Side-chain replacements in a minibinder against a DinB superfamily protein from Planctomycetia

Target sequence: MSWNSQQFILEDLNLVHRYTLDMLSHVEDGLWFKQPQPGINTIAWQVGHIALVRYRLCLGLVRGESAGDSQLLPIAEYSRMFGKGSMPAKDPVAEYPSAGELRESLLAVHRQVMEEVPQLAESVLAEPCNITHPLFSTKGQAMRFCSKHEMLHVGQIGLLRRLLHCEIIR

Starting binder: MEGFEFPSEESREIVRRFLEKLEKEIREDPDEINFKEDLERLFEKFVEENANYSEELTEELFEIAYEILLKRQ

A model of the two together, with the target as the first chain:
């Protein structure tokens, strides 16, 4: 059996993507925008954040922004709404993209990552990612961390589901 | 901040204050991913609240701040 770094990265990303989709399953679209209490990020925020960070760690940080990337997600808008330092929306229904748009961004980014990551040379994975973080310093390590970052947010979605009295599935 | 040149002592102090605040936040949440794009937006807001610099000066100062942050690692 022959294994390479891209295969391990993709396996973990696919696993967590399925967990994310499972956590979103059976949550009525309107509940994506309900705050359990004032100032708590919504499920919609979590989905936008997951999509944004996957784009950044697995595409943007690796090869830079490409002209077609805006078709995966509105990068500037997602950065403002779902990036570090973003404030919870006062009116998430009015301020955030629809659940359908968020779901499509999540799926589109994942599809693009599944297409591009297998094509990366091992030497690219070893390149510095130019981000300071205790757990990664190379592009390959950043991509590996992406699945772990997403799993943390899957846990937060699980908590949000419980606070919104959704059926518990994990 | 040793070894970095600043347009003024005021601008040096603005960057120092931003980095002090940011580094405290990083220590309190070391696993958070601090993307350059997000830090730039935070710095722009910090300058807007604490100074009145042109967009060009703000961008110059942010690049200095980010380079200092990376080197302190």
């Amino acid at each position: 059996m022959s294994w390479n770094s891209q295969q391990f990265i993709l396996e973990d990303l696919n696993l967590v993507h399925r967990y994310t989709l499972d956590m979103l399953s059976h949550v009525e679209d309107g509940l994506w925008f309900k705050q359990p209490q004032p100032g708590i990020n919504t499920i919609a925020w979590q989905v936008g954040h997951i999509a944004l960070v996957r784009y950044r760690l697995c595409l943007g940080l690796v090869r830079g922004e490409s002209a077609g990337d805006s078709q995966l997600l509105p990068i500037a808008e997602y950065s403002r709404m779902f990036g570090k330092g973003s404030m919870p929306a006062k009116d998430p229904v009015a301020e955030y993209p629809s659940a359908g748009e968020l779901r499509e961004s999540l799926l589109a980014v994942h599809r693009q990552v599944m297409e591009e990551v297998p094509q990366l040379a091992e030497s690219v994975l070893a390149e510095p990612c130019n981000i300071t973080h205790p757990l990664f310093s190379t592009k390959g390590q950043a991509m590996r961390f992406c699945s772990k970052h997403e799993m943390l947010h899957v846990g937060q979605i699980g908590l949000l589901r419980r606070l919104l009295h959704c059926e518990i599935i994990r | 901040m040793e070894g970095f040149e600043f347009p003024s002592e005021e601008s040096r102090e603005i960057v120092r204050r931003f980095l002090e605040k940011l580094e405290k936040e990083i220590r309190e949440d070391p696993d958070e991913i601090n993307f350059k794009e997000d830090l730039e937006r935070l710095f722009e807001k910090f300058v807007e609240e604490n100074a009145n610099y042109s967009e060009e000066l703000t961008e110059e100062l942010f690049e200095i701040a980010y380079e200092i942050l990376l080197k302190r690692q």

No laboratory measurements are involved; every structure and outcome below is a computed prediction.

(1) Should the binder carry Ile26Ser and Phe35Asp, its predicted affinity falls sharply. In the parent, here the starting design, Ile26 in helix 1 has no stable target contact, while loop residue Phe35 rests against target Val53, Arg56, Leu57 and Ile131. The variant cannot be placed reliably. Putting a carboxylate in this largely nonpolar patch is a plausible cause.

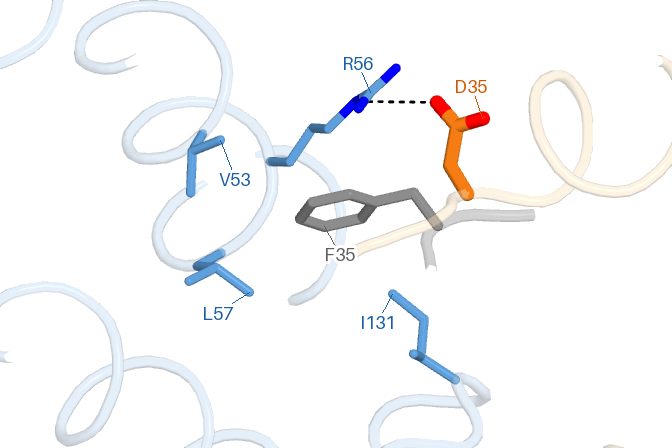
Phe35Asp beside target Val53, Arg56, Leu57 and Ile131, with the old side chain gray, the new one orange and target residues blue. Throughout, dashed lines are the polar contacts of just the one model drawn; the text goes by what most predictions agree on, which may be fewer bonds.

(2) Asp29Asn, Glu37Asp and Lys45Arg together give what is likely a better binder than the parent. In helix 2, Arg45 forms a hydrogen bond to the target Gly85 backbone that lysine did not, perhaps through its longer reach. Asp37 grazes target Ser79 as well as Arg56, while loop position 29 stays out of contact. Some packing on target Lys84 is lost. All three replacements pass into the new parent.

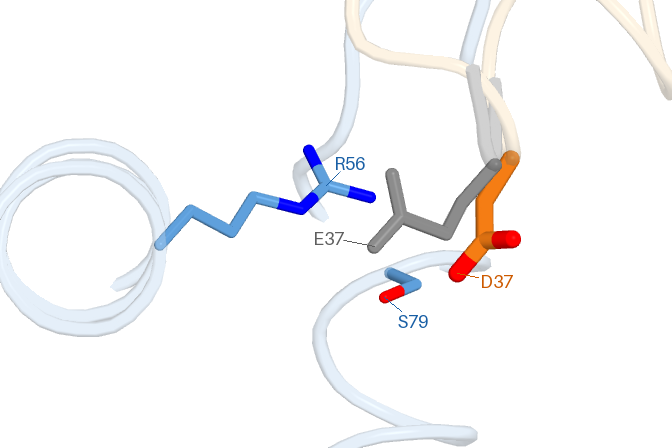
Glu37Asp with target Arg56 and Ser79.

(3) It would seem that Asp31Phe, Ile33Val and Asn34Tyr, all in the loop, leave predicted affinity higher. Asp31 only brushed the target, whereas Phe31 lies against its Leu135, Phe145 and Lys148, a surface suited to a nonpolar ring. Position 33 keeps target Phe145 and trades Leu57 and His149 for Val53 and His133. Tyr34 still contacts target Lys84, without the former hydrogen bond. The salt bridge to target Arg56 shifts from binder Asp38 to Asp37. The three are retained, their individual contributions unresolved.

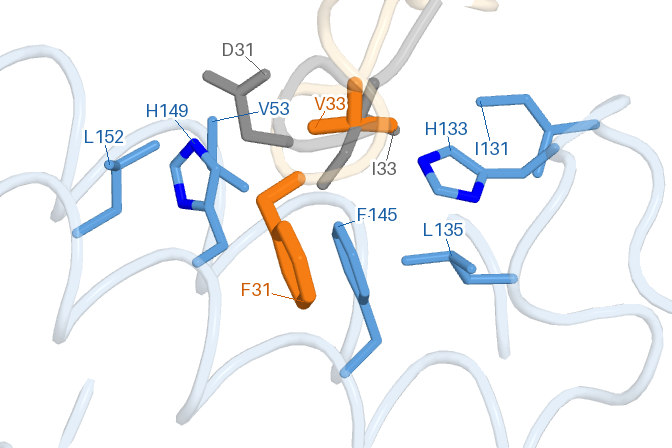
Ile33Val and Asp31Phe among target Val53, His133, Leu135 and Phe145.

(4) With Tyr34Arg, Phe35Tyr and Asp38Gly, expected affinity drops steeply. No dependable pose emerges, and each replacement could contribute. Arg34 brings a positive charge toward target Lys84, and Tyr35 adds a hydroxyl to a ring in nonpolar surroundings. Gly38, in helix 2, removes a side chain that sat against target Gly83 and Lys84, at a position that hydrogen-bonded to the Lys84 backbone. The parent stands.

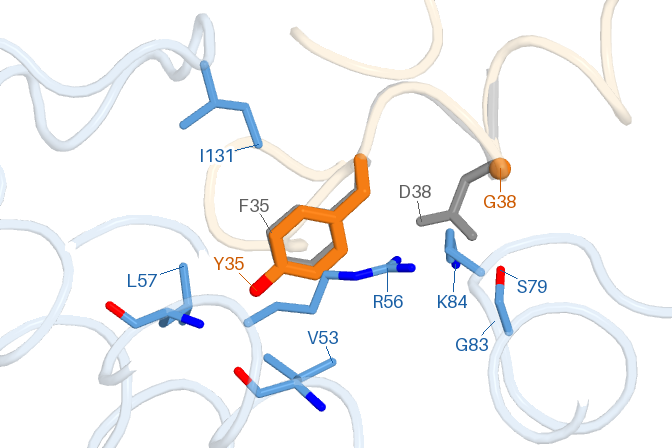
Phe35Tyr and Asp38Gly, overlaid on the parent's pose, near target Val53, Arg56, Leu57, Gly83 and Lys84.

(5) Leu69Pro, Leu70Met and Gln73Phe yield a binder likely on par with the parent. The two helix 3 leucines only skimmed target Thr132, and their replacements make no lasting contact. Terminal position 73 moves from target Thr132 to Pro134. Exchanging one peripheral contact for another may explain the even result, and none of the replacements is adopted.

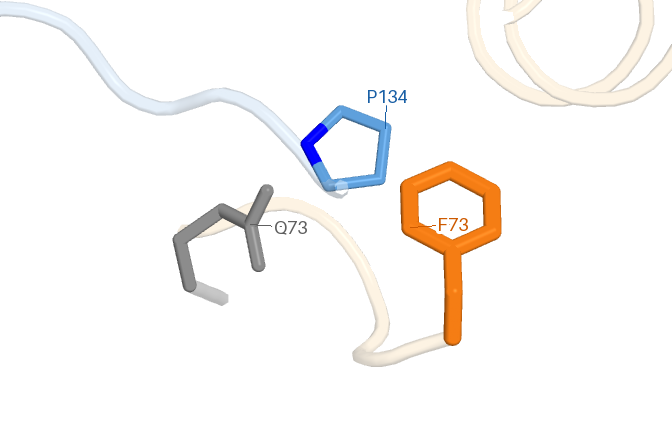
Gln73Phe beside target Pro134, with the parent overlaid on the variant's pose.

(6) Val33Tyr, Asp38Tyr and Arg41Asn appear to leave predicted affinity much lower. The binding geometry becomes uncertain. Tyrosine may be too bulky for the space Val33 fills among target Val53, His133 and Phe145, or for Asp38's place against target Gly83 and Lys84. Asparagine is probably too short to preserve the hydrogen bonds from Arg41, in helix 2, to the target Ser79 and Lys84 backbone. The variant is discarded.

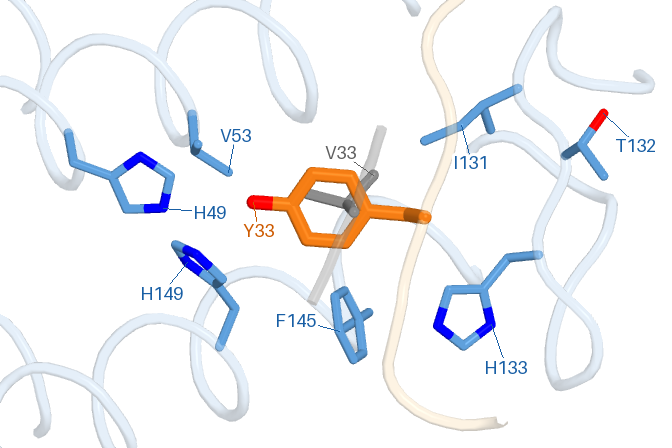
Val33Tyr among target Val53, His133, Phe145 and His149.

(7) If the binder takes Pro30Val, Phe35Asp and Arg45Asn, its computed affinity falls far below the parent's. Asp35 forms a salt bridge with target Arg56 but gives up Val53, Leu57 and Ile131, suggesting that an ion pair is a poor substitute for nonpolar packing here. Asn45 loses target Gly85 and Met87. In the loop, Val30 keeps the backbone hydrogen bond to target His133 and adds contact with Pro134. The parent is unchanged.

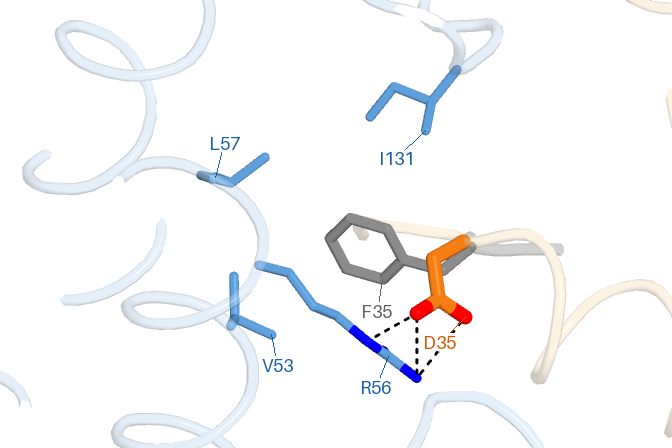
Phe35Asp with target Val53, Arg56, Leu57 and Ile131.

(8) Phe31Asp, Glu32Gly and Asp37Glu make what is probably a much poorer binder. Asp31 meets only target Leu152, abandoning the ring's former partners. Gly32 retains a backbone hydrogen bond to target His133 but loses the hydrogen bond to His153 and the packing on Lys84 and Leu152. Glu37 preserves the salt bridge to target Arg56, though not the bond to Ser79. The stripped loop is the likelier cause, and nothing is kept.

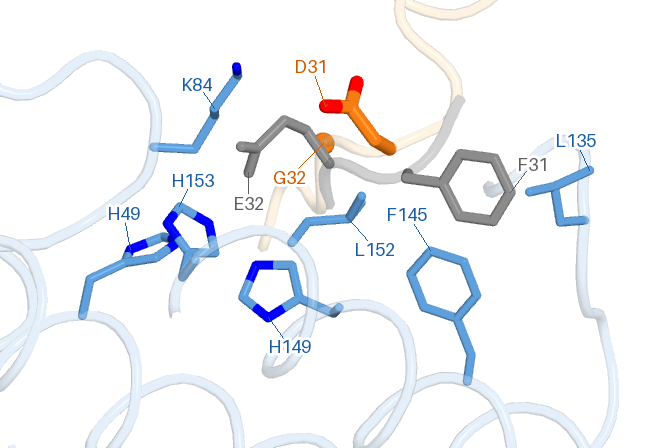
Glu32Gly and Phe31Asp near target Lys84, Leu135, Phe145, Leu152 and His153.

(9) Ile26Tyr and Leu70Met seem to raise predicted affinity. Ile26 by now contacts target Pro134, and the broader tyrosine ring covers His133 as well. Flexible Met70 extends along target Asn130, Ile131 and Thr132, where leucine made only glancing contact. It did not do so in variant 5, so its fit may depend on neighbors such as binder Leu69. Binder Glu32 also gains a hydrogen bond to target His49. This variant becomes the parent.

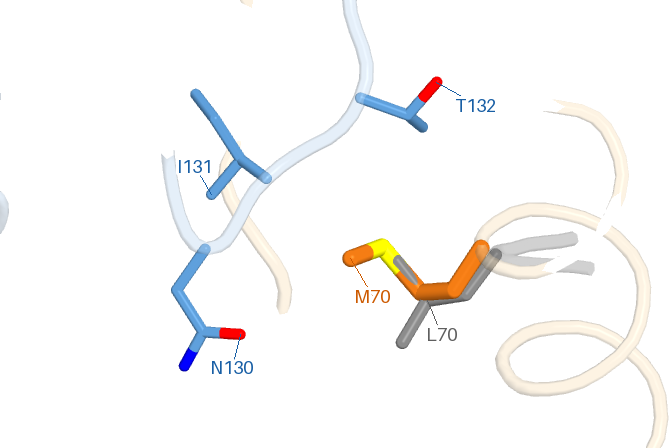
Leu70Met alongside target Asn130, Ile131 and Thr132.

(10) Should the binder carry Tyr26Val, Val33Ile and Phe35Leu, its expected affinity declines greatly. Although all three new residues are hydrophobic, the complex has no well-defined pose. Ile33 was accommodated in earlier parents, which directs suspicion toward the two lost rings. Val26 may not span target His133 and Pro134, and Leu35 may underfill Phe35's site, which now includes target Leu61. The parent remains.

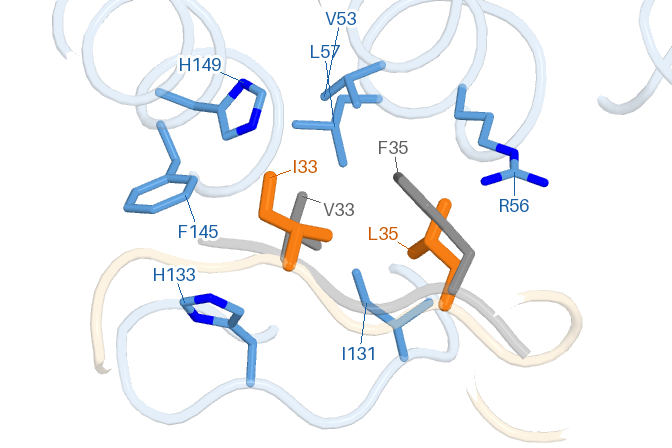
Val33Ile and Phe35Leu among target Val53, Arg56, Leu57, Ile131 and Phe145.

(11) Tyr26Ile with Asp38Arg is likely a far weaker binder than the parent. The variant has no trustworthy placement. Ile26 merely restores a residue that earlier parents carried, so Arg38 is the stronger suspect. It puts a long, positive side chain where a short acid nestled against target Gly83 and Lys84, close to Arg56. Neither replacement is retained.

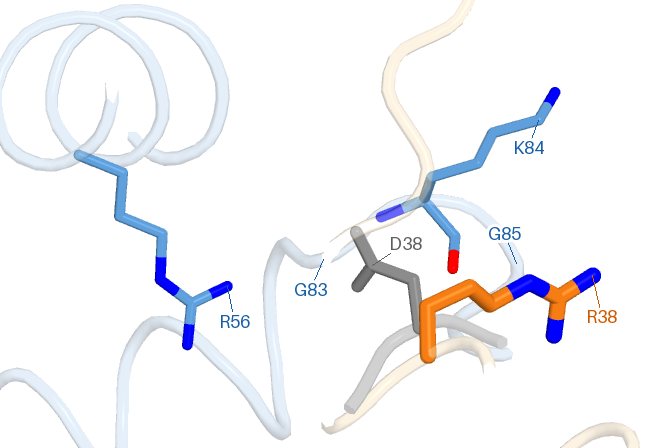
Asp38Arg near target Arg56, Gly83, Lys84 and Gly85.

(12) It would seem that Pro30Phe, Glu32Gly and Arg45Glu leave computed affinity substantially lower. Phe30 reproduces proline's contacts with target His133 and Leu135. Gly32, however, forfeits hydrogen bonds to target His49, His149 and His153, a cluster well suited to a carboxylate. Glu45 loses the bond to the target Gly85 backbone, and binder Tyr26 slips off target His133. The missing polar contacts plausibly account for much of the decline, and the parent is kept.

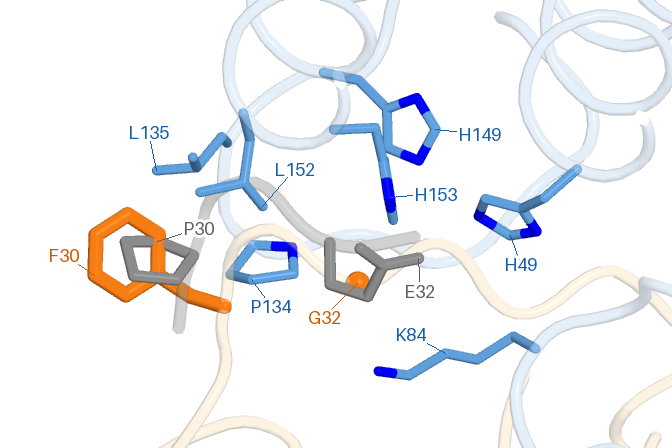
Glu32Gly and Pro30Phe near target His49, Leu135, His149 and His153.

(13) With Tyr26Leu and Phe35Asp, predicted affinity falls a long way. Leu26 holds target Pro134 but not His133. Asp35 again pairs with target Arg56 at the expense of all its nonpolar partners, and binder Glu32 loses its bonds to target His49 and His149. The pattern echoes variant 7 and suggests that Phe35 helps seat the whole loop. The variant is set aside.

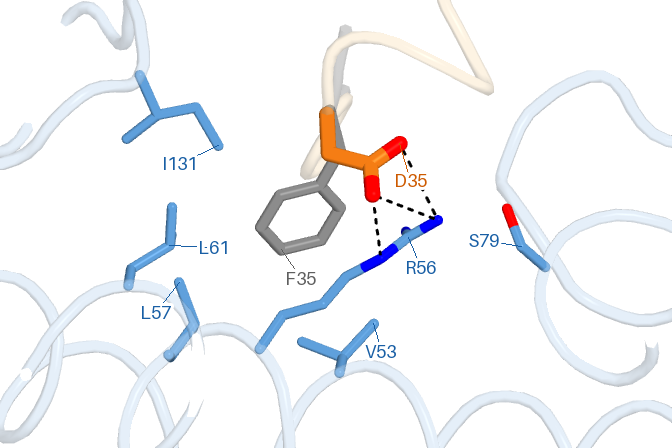
Phe35Asp among target Val53, Arg56, Leu57, Leu61 and Ile131.

(14) Glu32Val and Tyr66Phe give what is likely a poorer binder. Val32 keeps the packing on target Lys84 and the backbone bond to His133, but its side chain cannot hydrogen-bond to the three histidines. Position 66, in helix 3, makes only marginal contact near target Asn130 with either ring. The lost carboxylate is therefore the more probable cause. The parent stands.

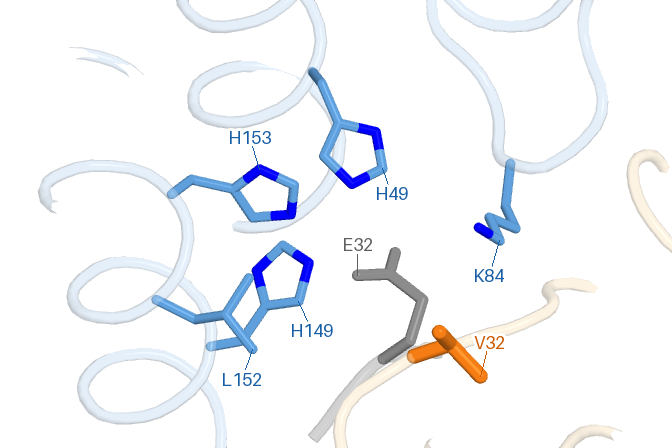
Glu32Val with target His49, Lys84, His149 and His153.

(15) Pro30Val and Gln73Leu appear to lower predicted affinity. Local contacts do not explain this: Val30 adds target Pro134, and Leu73 rests on target Thr132 as glutamine did. Binder Glu32, though, loses its hydrogen bonds to target His49 and His149, so proline's rigid backbone may help position the loop. Neither replacement is carried forward.

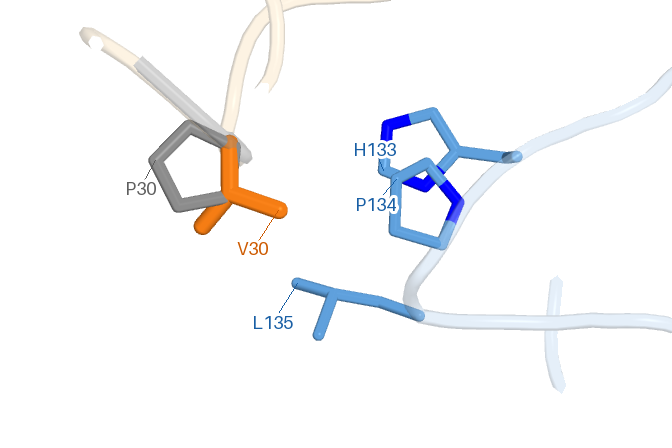
Pro30Val beside target His133, Pro134 and Leu135.

(16) Should the binder carry Pro30Ile, Arg45Leu and Gln73Ala, its expected affinity falls. Ile30 gains contact with target Pro134, but Leu45 cannot donate a side-chain hydrogen bond to the target Gly85 backbone, and Ala73 only grazes target Thr132. These losses, perhaps with a less constrained loop, seem to outweigh the added packing. The parent is retained.

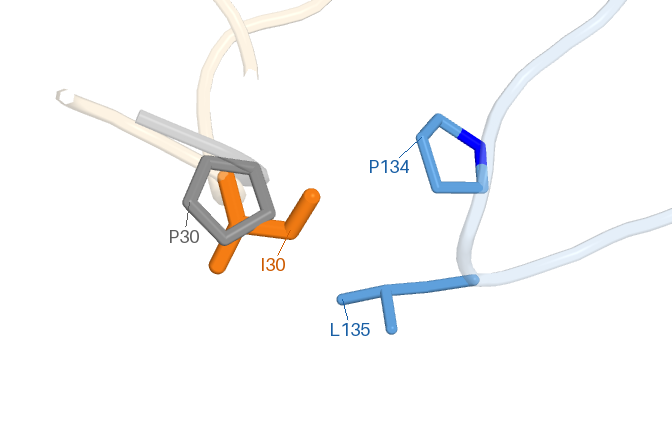
Pro30Ile beside target Pro134 and Leu135.

The best design overall is variant 9, which carries Ile26Tyr, Asp29Asn, Asp31Phe, Ile33Val, Asn34Tyr, Glu37Asp, Lys45Arg and Leu70Met. It is predicted to bind far better than the starting design, with a confidently modelled interface.

Final binder: MEGFEFPSEESREIVRRFLEKLEKEYRENPFEVYFKDDLERLFERFVEENANYSEELTEELFEIAYEILMKRQ

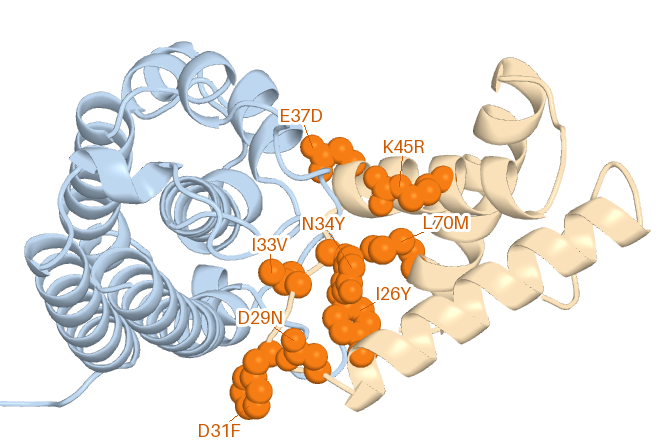
The final complex, with the target pale blue, the binder pale orange and side chains that differ from the start as orange spheres.

Because replacements always come in groups, the preferences at single positions are inferences. The predictions favor an interface centered on binder residues 30 to 35. These supply phenylalanine at 35 for the target's Val53, Leu57, Leu61 and Ile131 patch, glutamate at 32 for its His49, His149 and His153, and a compact hydrophobe at 33. Proline suits position 30, and aromatic rings suit 31 and 34, against target Leu135 and Lys84 respectively.

In helix 2, the predictions favor aspartates at 37 and 38, facing target Arg56 and Lys84, and arginines at 41 and 45 to reach the backbone of the target's Ser79 to Gly85 stretch. Tyrosine at 26 and methionine at 70 extend the packing along target Asn130 to Pro134. They disfavor smaller or more polar residues at 35, even one that gains a salt bridge, along with loss of the acids at 32 and 38, bulk at 33, and replacement of Pro30 or Arg45.